# Designing a minibinder against a Vampirovibrio heme oxygenase

This site poses a mixed chemical problem: exposed hydrophobic side chains and backbone polar groups lie among lysines and arginines. A binder has to cover the greasy patches without burying polar or charged groups that lack a partner. The target is a biliverdin-producing heme oxygenase from Vampirovibrio, and the binder is a 64-residue, two-helix design.

Target sequence: MISETLKVETAACHDAIENAKRFTRLGSEDFSRDEYVEMLSRFYGFYQPLEAAFRLHPTLMSALHYQQRFKLPLLIQDLTDLGVSQETLDALPLCQDLPPTESEAQALGCMYVMEGSTHGAQFIAKRLQARLQLDDKGLSYYRGYGSQTMSQWKAFKDYLDTTITPTDEPVVVAAATQAFECLQRWMDSDH

Starting binder: MTEKEKRRLYYRLDDEAMKEFYRIQGEQMDRVDNYSAEELEEFYEELDEMADEALEEIDDEVFN

Modelled complex:
């Protein structure tokens, strides 16, 4: 099953991004609300152009109901709730070094990374609420699908396992690997 | 302990709790592949309660 292959082949990338500079700041005793806003702003800069590219695949958008899977609206909600103006949002830096999305197989590889991250968010959301005293604001991205997190992930994996041909499997794996690497570089950059 | 030392201890224990949470989640993910949507929701909520309990215990241990 491709979902098993993806898990095995991207495990090192997943471990590497957990140790990325900006992600390790979440564990620091002096991590602040301003740093959280910066982190969400970096996610915005990655997700905005990437999800725009996903829209260019109407068959995938329809089959996966991907409109309901977009993370950018959650990031916009969080940044707004944390006091970021529309003028500032419109001026945020956008990632230029995106993973490949030109084919449906490449887009699915990128989507795998975006959807897989929702499992890692459950404890982090509680940490952020407690440490930053957010009063349930600014946590839409990390709470994601809430109690539907695992069923949404299972539905995505089932789509991959029933749809991807053996010919396309290496393309999906390569695109997922590149998505992890692009995200890590973007989050660790100084801009 | 000073307040700074309490805060450092809290964050260390919180980090350990997070690692244990994701270790438990990871060990059980093979078992949940055949769960219904309702069973997956229940599993998520059980993990959620486990995380809440762990964080409350750390808070009590460090600050009380």
């Amino acid at each position: 099953m491709i979902s098993e292959t993806l898990k095995v082949e991207t495990a090192a990338c997943h471990d590497a991004i957990e140790n990325a500079k900006r992600f390790t700041r979440l564990g620091s005793e002096d991590f602040s609300r301003d740093e959280y806003v910066e982190m969400l702003s970096r996610f915005y800069g990655f997700y905005q152009p990437l999800e725009a590219a996903f829209r260019l695949h109407p068959t995938l958008m329809s089959a996966l109901h991907y409109q309901q899977r977009f993370k950018l609206p959650l990031l916009i909600q969080d940044l707004t709730d944390l006091g970021v103006s529309q003028e500032t949002l419109d001026a945020l830096p956008l990632c230029q070094d995106l993973p490949p999305t030109e084919s449906e197989a490449q887009a699915l590889g990128c989507m795998y990374v975006m959807e897989g991250s929702t499992h890692g968010a459950q404890f982090i959301a509680k940490r952020l609420q407690a440490r930053l005293q957010l009063d349930d604001k600014g946590l839409s991205y990390y709470r994601g699908y809430g109690s539907q997190t695992m069923s949404q992930w299972k539905a995505f994996k089932d789509y991959l396992d029933t749809t991807i041909t053996p010919t396309d499997e290496p393309v999906v794996v390569a695109a997922a690997t590149q998505a992890f690497e692009c995200l890590q570089r973007w989050m660790d950059s100084d801009h | 302990m000073t307040e700074k030392e309490k805060r450092r201890l809290y964050y260390r224990l919180d980090d350990e709790a997070m690692k244990e949470f994701y270790r438990i989640q990871g060990e059980q993910m093979d078992r949940v592949d055949n769960y219904s949507a309702e069973e997956l929701e229940e599993f998520y909520e059980e993990l959620d309660e486990m995380a809440d309990e762990a964080l409350e215990e750390i808070d009590d241990e460090v600050f009380n």

Every structure and binding effect described here is computed, not measured. The starting design is the first lead, and each trial is built from and compared with the current lead. Substitutions are always in the binder.

## D15N, A17I and E41S

In the binder's first helix, Asp15 forms a salt bridge with target Arg127, and Ala17 rests against target Phe123. Glu41, in the second helix, grazes target Ser147. The variant is predicted to bind far worse, and no reliable pose emerges. Lost charge or crowding by isoleucine could be responsible.

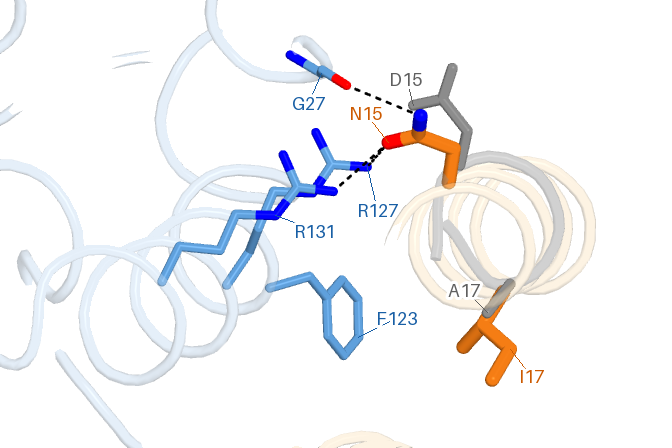
D15N and A17I near target Phe123, Arg127 and Arg131, with old side chains in gray, new ones in orange and target residues in blue. In every panel, a dashed line is a polar contact in that particular model; the text counts only contacts that most of the models share.

## R8N and Q25P

Binder Arg8 pairs with target Glu29, while Gln25 hydrogen-bonds to the backbone of target His119. By the model, this variant is much less likely to bind, and its placement is uncertain. Proline probably disrupts the first helix, although the trial does not separate that from losing the arginine.

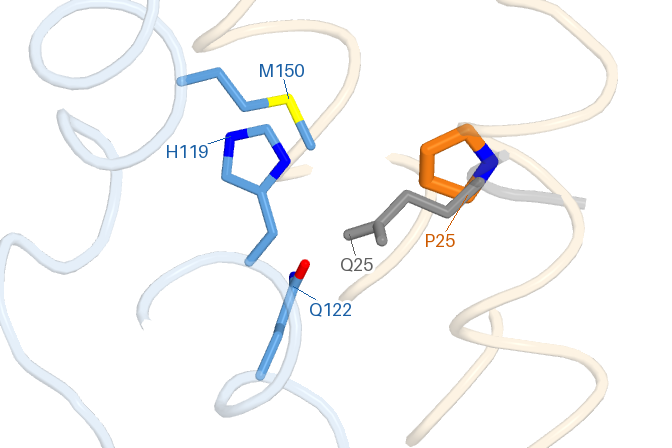
Q25P, laid onto the earlier design's pose, near target His119, Gln122 and Met150.

## K4E and Y22F

Binder Lys4 has no lasting contact. Tyr22 lies against target Gly120 and Phe123 and hydrogen-bonds to their backbone and that of Gln122. Predicted binding is far worse. Glu4 also stays clear of the target, while Phe22 touches target Gly120 and Ile124 without hydrogen bonds. The missing hydroxyl is the likelier cause.

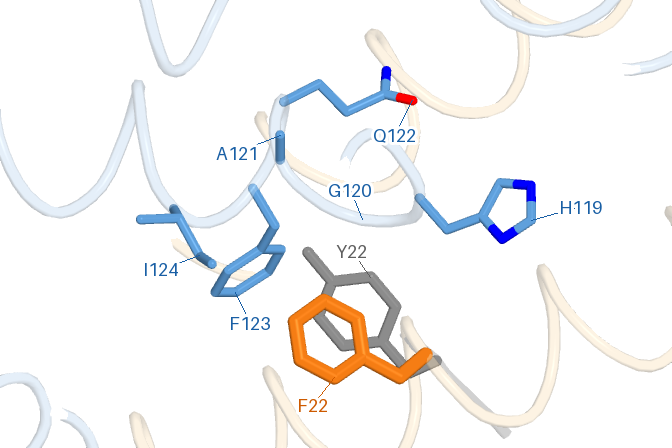
Y22F beside the target stretch from His119 to Ile124.

## D14N, L40M and D52E

Binder Asp14 bridges target Arg127 and Arg131, Leu40 covers target Met150, Ser151 and Lys154, and Asp52 pairs with target Lys126. The model finds this combination far less likely to bind and cannot place it reliably. Removing an acid beside the arginines is a plausible but unisolated cause.

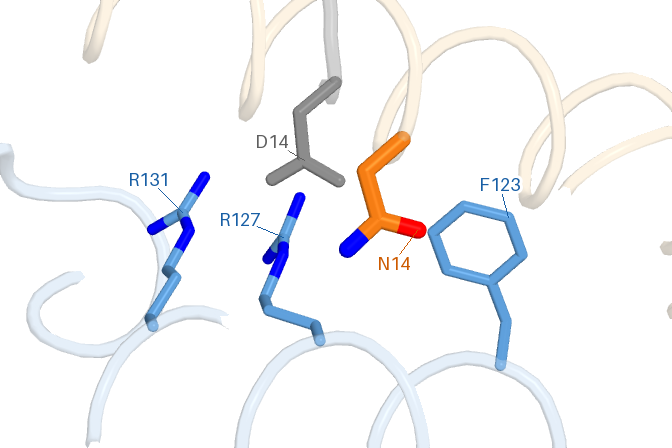
D14N, laid onto the earlier design's pose, near target Phe123, Arg127 and Arg131.

## F21Y and D33Y

Binder Phe21 sits against target Gln122 and Phe123, and Asp33 pairs with target Lys157. The variant is predicted to bind much worse. Tyr21 hydrogen-bonds to target Gln122, but the backbone of binder Tyr44 loses its bond to that residue, suggesting competition. Tyr33 gives up the salt bridge and only brushes target Lys154 and Asp158.

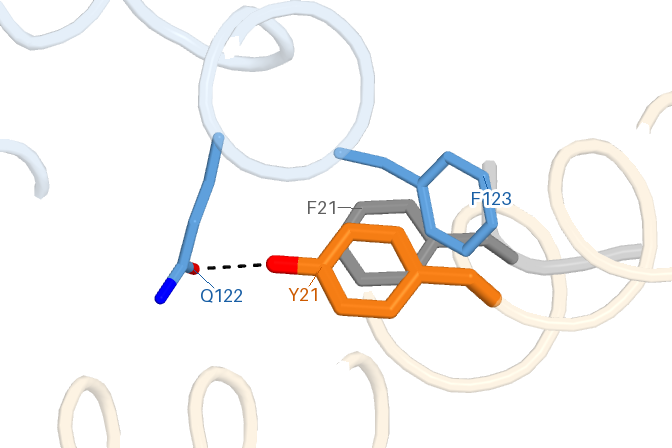
F21Y beside target Gln122 and Phe123.

## D14E and L40Q

These substitutions alter binder Asp14, between target Arg127 and Arg131, and Leu40, over target Met150, Ser151 and Lys154. The result is predicted to bind better and becomes the current lead, carrying both forward. Glu14 lies along target Arg127 and keeps the salt bridge to Arg131, while Gln40 touches only target Met150. Glutamate's extra reach may suit the arginines, though neither change is tested alone.

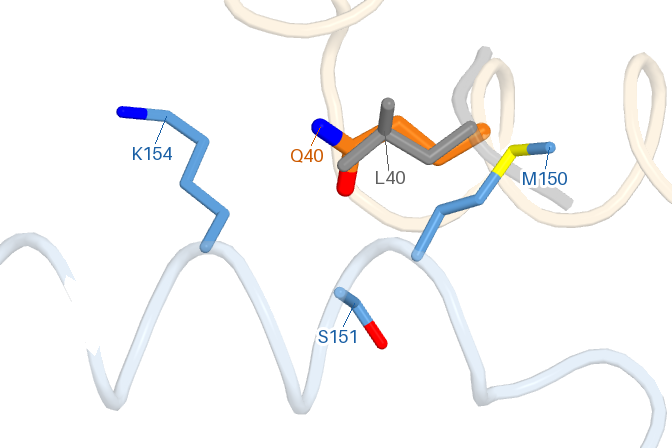
L40Q beside target Met150, Ser151 and Lys154.

## M18V, Q25N and D33N

Binder Met18 spans target Phe123 and Arg127. Gln25 now only skims target His119, Gln122 and Met150, and Asp33 pairs with target Lys157. Binding is far less likely, by the model, with no dependable pose. Valine has less reach than methionine, and both valine and asparagine are poor helix formers, so several causes are possible.

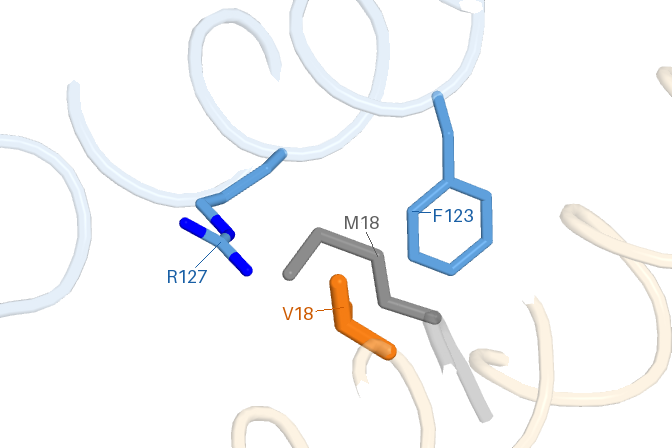
M18V beside target Phe123 and Arg127.

## Y11E and Q40W

Binder Tyr11 contacts target Glu29 and Arg131, and Gln40 touches target Met150. This pair is predicted to bind worse. Glu11 leaves target Arg131 and sits by Ser28 and Glu29, where like charges may repel. Trp40 still reaches only target Met150, and binder Phe43 loses contact with that methionine.

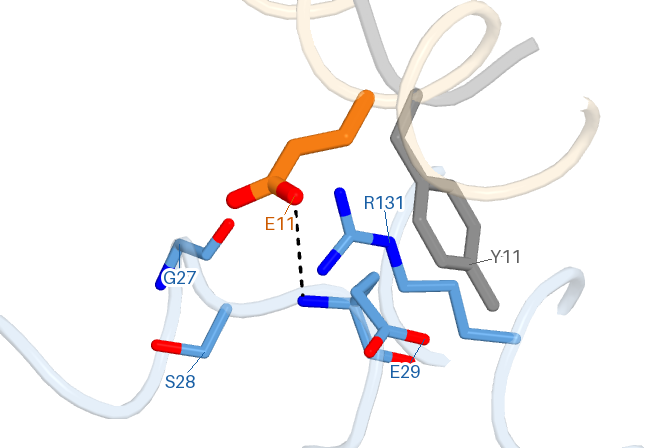
Y11E near target Ser28, Glu29 and Arg131.

## E14D and E45R

Binder Glu14 engages target Arg127 and Arg131, while Glu45 grazes target Ser147. The variant is much less likely to bind, by the model. Asp14 forms salt bridges to both arginines, Arg45 finds no stable partner, and binder Arg8 loses target Glu29. The shorter acid may fit less well, or added positive charge may be unwelcome near this basic surface.

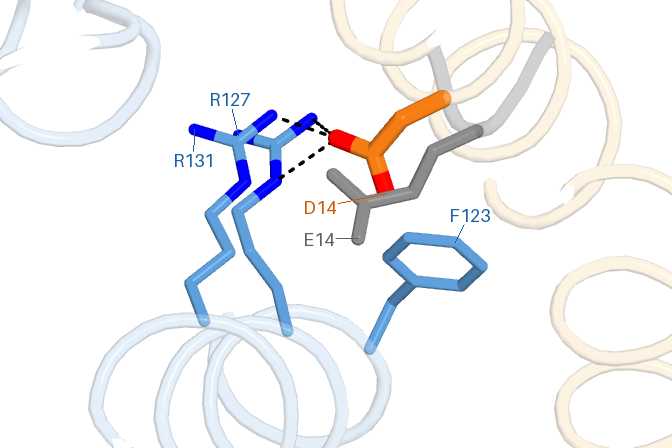
E14D near target Phe123, Arg127 and Arg131.

## M18Q and Q40L

Binder Met18 lies across target Phe123 and Arg127, and Gln40 meets target Met150. Predicted binding is about the same, so neither substitution is kept. Gln18 retains target Phe123 and hydrogen-bonds to Arg127, while Leu40 regains target Ser151 and Lys154. Both changes may be neutral, or they may offset each other.

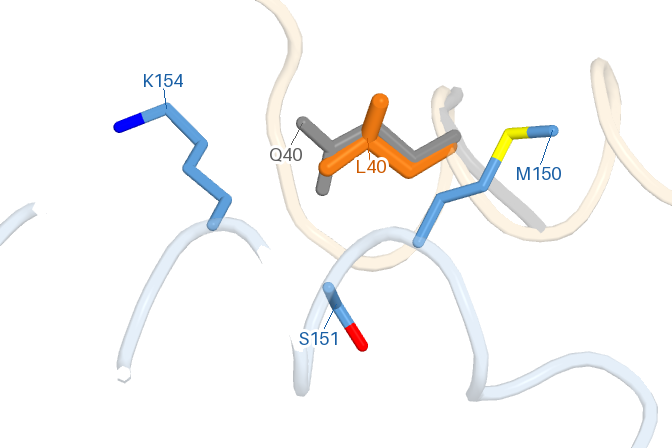
Q40L beside target Met150, Ser151 and Lys154.

## Y11W, E14Y and F21L

Binder Tyr11 touches target Glu29 and Arg131, Glu14 engages target Arg127 and Arg131, and Phe21 meets target Gln122 and Phe123. Together the substitutions are predicted to bind far worse. Trp11 shifts onto target Arg127, Ala130 and Arg131. Tyr14 hydrogen-bonds to the target's Arg127 backbone but cannot form a salt bridge, and Leu21 keeps only target Phe123. Binder Ala17 also loses Phe123, suggesting a poorer fit along the helix.

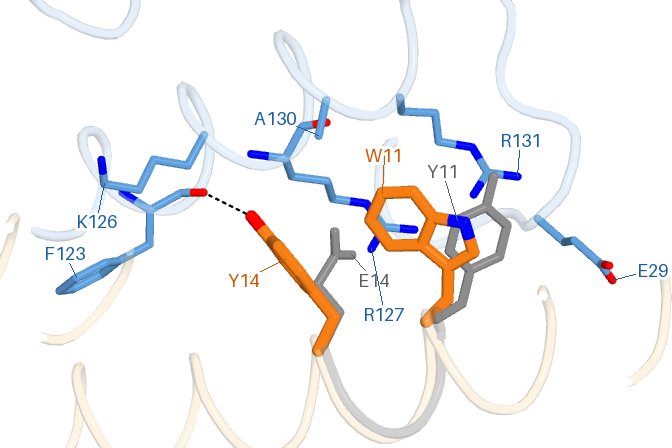
E14Y and Y11W near target Glu29, Arg127, Ala130 and Arg131.

## Y22F and D33E

Binder Tyr22 hydrogen-bonds to the backbone of target Gly120 and Phe123, and Asp33 pairs with target Lys157. The model rates the variant less likely to bind. Glu33 preserves the salt bridge, whereas Phe22 merely touches target Gly120. As in the earlier Y22F trial, the lost hydroxyl is the natural suspect.

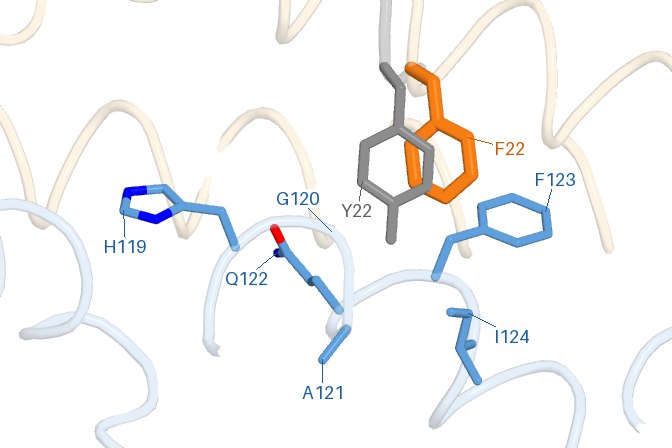
Y22F beside target Gly120, Phe123 and their neighbors.

## V32I, Q40L and L55Y

Binder Val32 grazes target Met150, Gln40 touches it, and Leu55 rests on target Phe123 and Lys126. This design is predicted to bind better, and all three substitutions pass into the current lead. Ile32 only brushes target Lys154 and Lys157, Leu40 again covers target Met150, Ser151 and Lys154, and Tyr55 extends to target Ala130. Binder Gln25 and Met29 also settle against target Met150. Broader nonpolar coverage may explain the gain, which comes despite binder Arg8 losing its salt bridge to target Glu29.

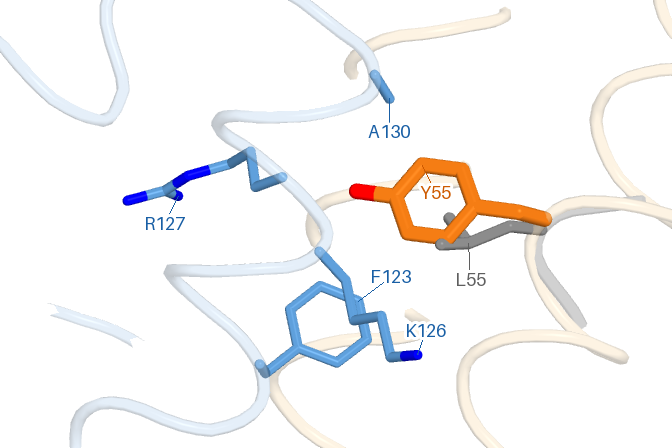
L55Y near target Phe123, Lys126 and Ala130.

## Y44N and Y55L

Binder Tyr44 fills the space among target Gln122, Gly146, Ser147, Thr149 and Met150. Tyr55 covers target Phe123, Lys126 and Ala130. The variant is predicted to bind much worse. Asn44 hydrogen-bonds to target Gln122 and the Gly146 backbone but leaves Thr149 and Met150, and Leu55 falls short of target Ala130. The new bonds apparently cannot replace the aromatic surface.

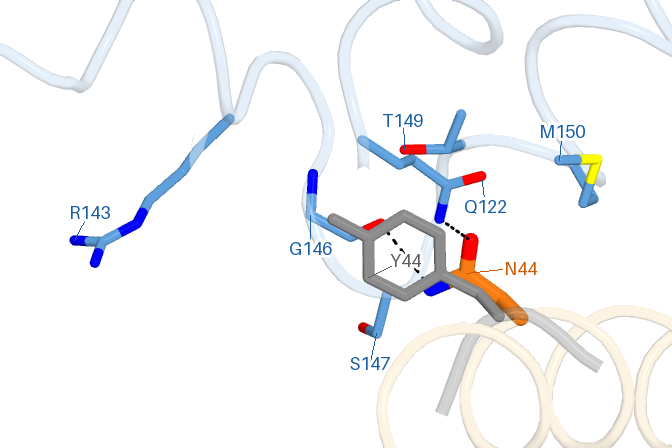
Y44N near target Gln122, Gly146, Ser147, Thr149 and Met150.

## F21L and Y44H

Binder Phe21 contacts target Gln122 and Phe123, while Tyr44 reaches from target Gln122 to Met150. Binding becomes less likely, by the model. Leu21 again keeps only target Phe123, and binder Ala17 again loses it. His44 hydrogen-bonds to target Gln122 and the Gly146 backbone but, like asparagine, misses Thr149 and Met150. Both replacements may be too small.

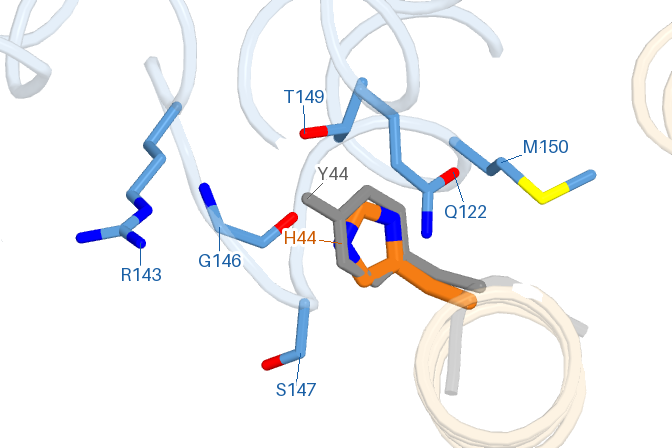
Y44H near target Gln122, Gly146, Ser147, Thr149 and Met150.

## A17I and F21K

Binder Ala17 and Phe21 both lie against target Phe123, with Phe21 also touching target Gln122. The prediction is for far worse binding. Ile17 makes no lasting contact, Lys21 touches only target Phe123, and binder Tyr22 loses its hydrogen bonds to the target backbone. Extra bulk or a charge beside the ring may displace the helix.

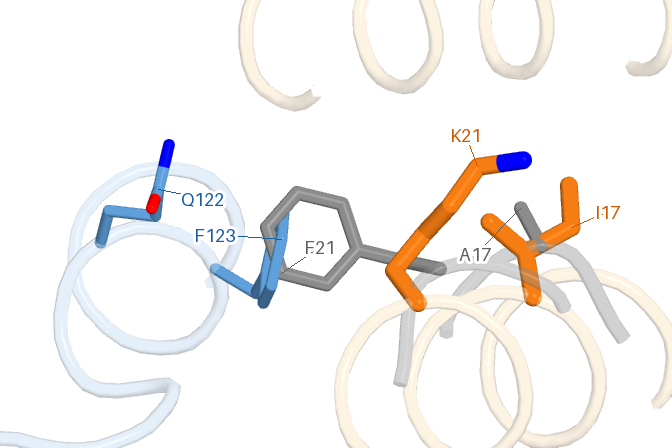
F21K and A17I beside target Gln122 and Phe123.

## E41A and Y55K

Binder Glu41 now rests against target Ser147, and Tyr55 spans target Phe123, Lys126 and Ala130. By the model, the variant is far less likely to bind. Ala41 scarcely reaches target Ser147, and Lys55 only brushes target Ala130. Lysine probably suffers both from lacking a ring and from repulsion by target Lys126.

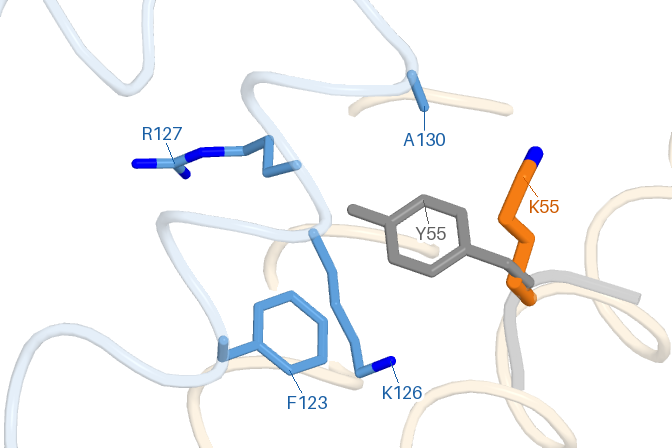
Y55K near target Phe123, Lys126, Arg127 and Ala130.

## The resulting design

The best design comes from the V32I, Q40L and L55Y trial. It differs from the start by D14E, V32I and L55Y, since position 40 returns to leucine. It is predicted to bind far better than the start, with a confidently modelled interface.

Final binder: MTEKEKRRLYYRLEDEAMKEFYRIQGEQMDRIDNYSAEELEEFYEELDEMADEAYEEIDDEVFN

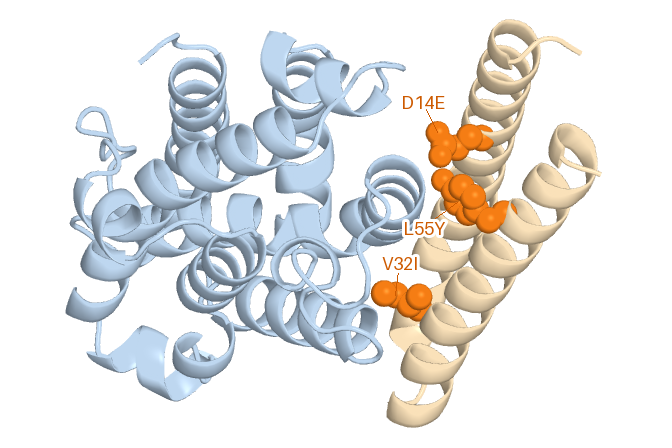
The final complex, with the target in pale blue, the binder in pale orange and side chains that differ from the start as orange spheres.

## What this target wants

Because every trial combines substitutions, single-position preferences are inferences. The predictions favor close nonpolar coverage of two patches. Target Phe123 is enclosed by binder Ala17, Met18, Phe21, Tyr22, Ala51 and Tyr55, with small side chains at 17 and 51 and rings at 21, 22 and 55. Target Met150 is covered by binder Gln25, Met29, Leu40, Phe43 and Tyr44. Position 44 appears to need tyrosine's reach, while position 40 accepts leucine or glutamine.

Among polar contacts, the predictions favor the hydroxyl of binder Tyr22 against the target backbone, and acids facing the target's basic residues: Glu14 at target Arg131, Asp48 and Asp52 at target Lys126, and Asp30 at target Lys7. Binder Tyr11 suits the edge between target Glu29 and Arg131.

The predictions disfavor lysine beside target Phe123, bulk at binder position 17, proline within the first helix, loss of the acid at position 14, and trading the aromatic side chains for smaller ones, even when these add hydrogen bonds.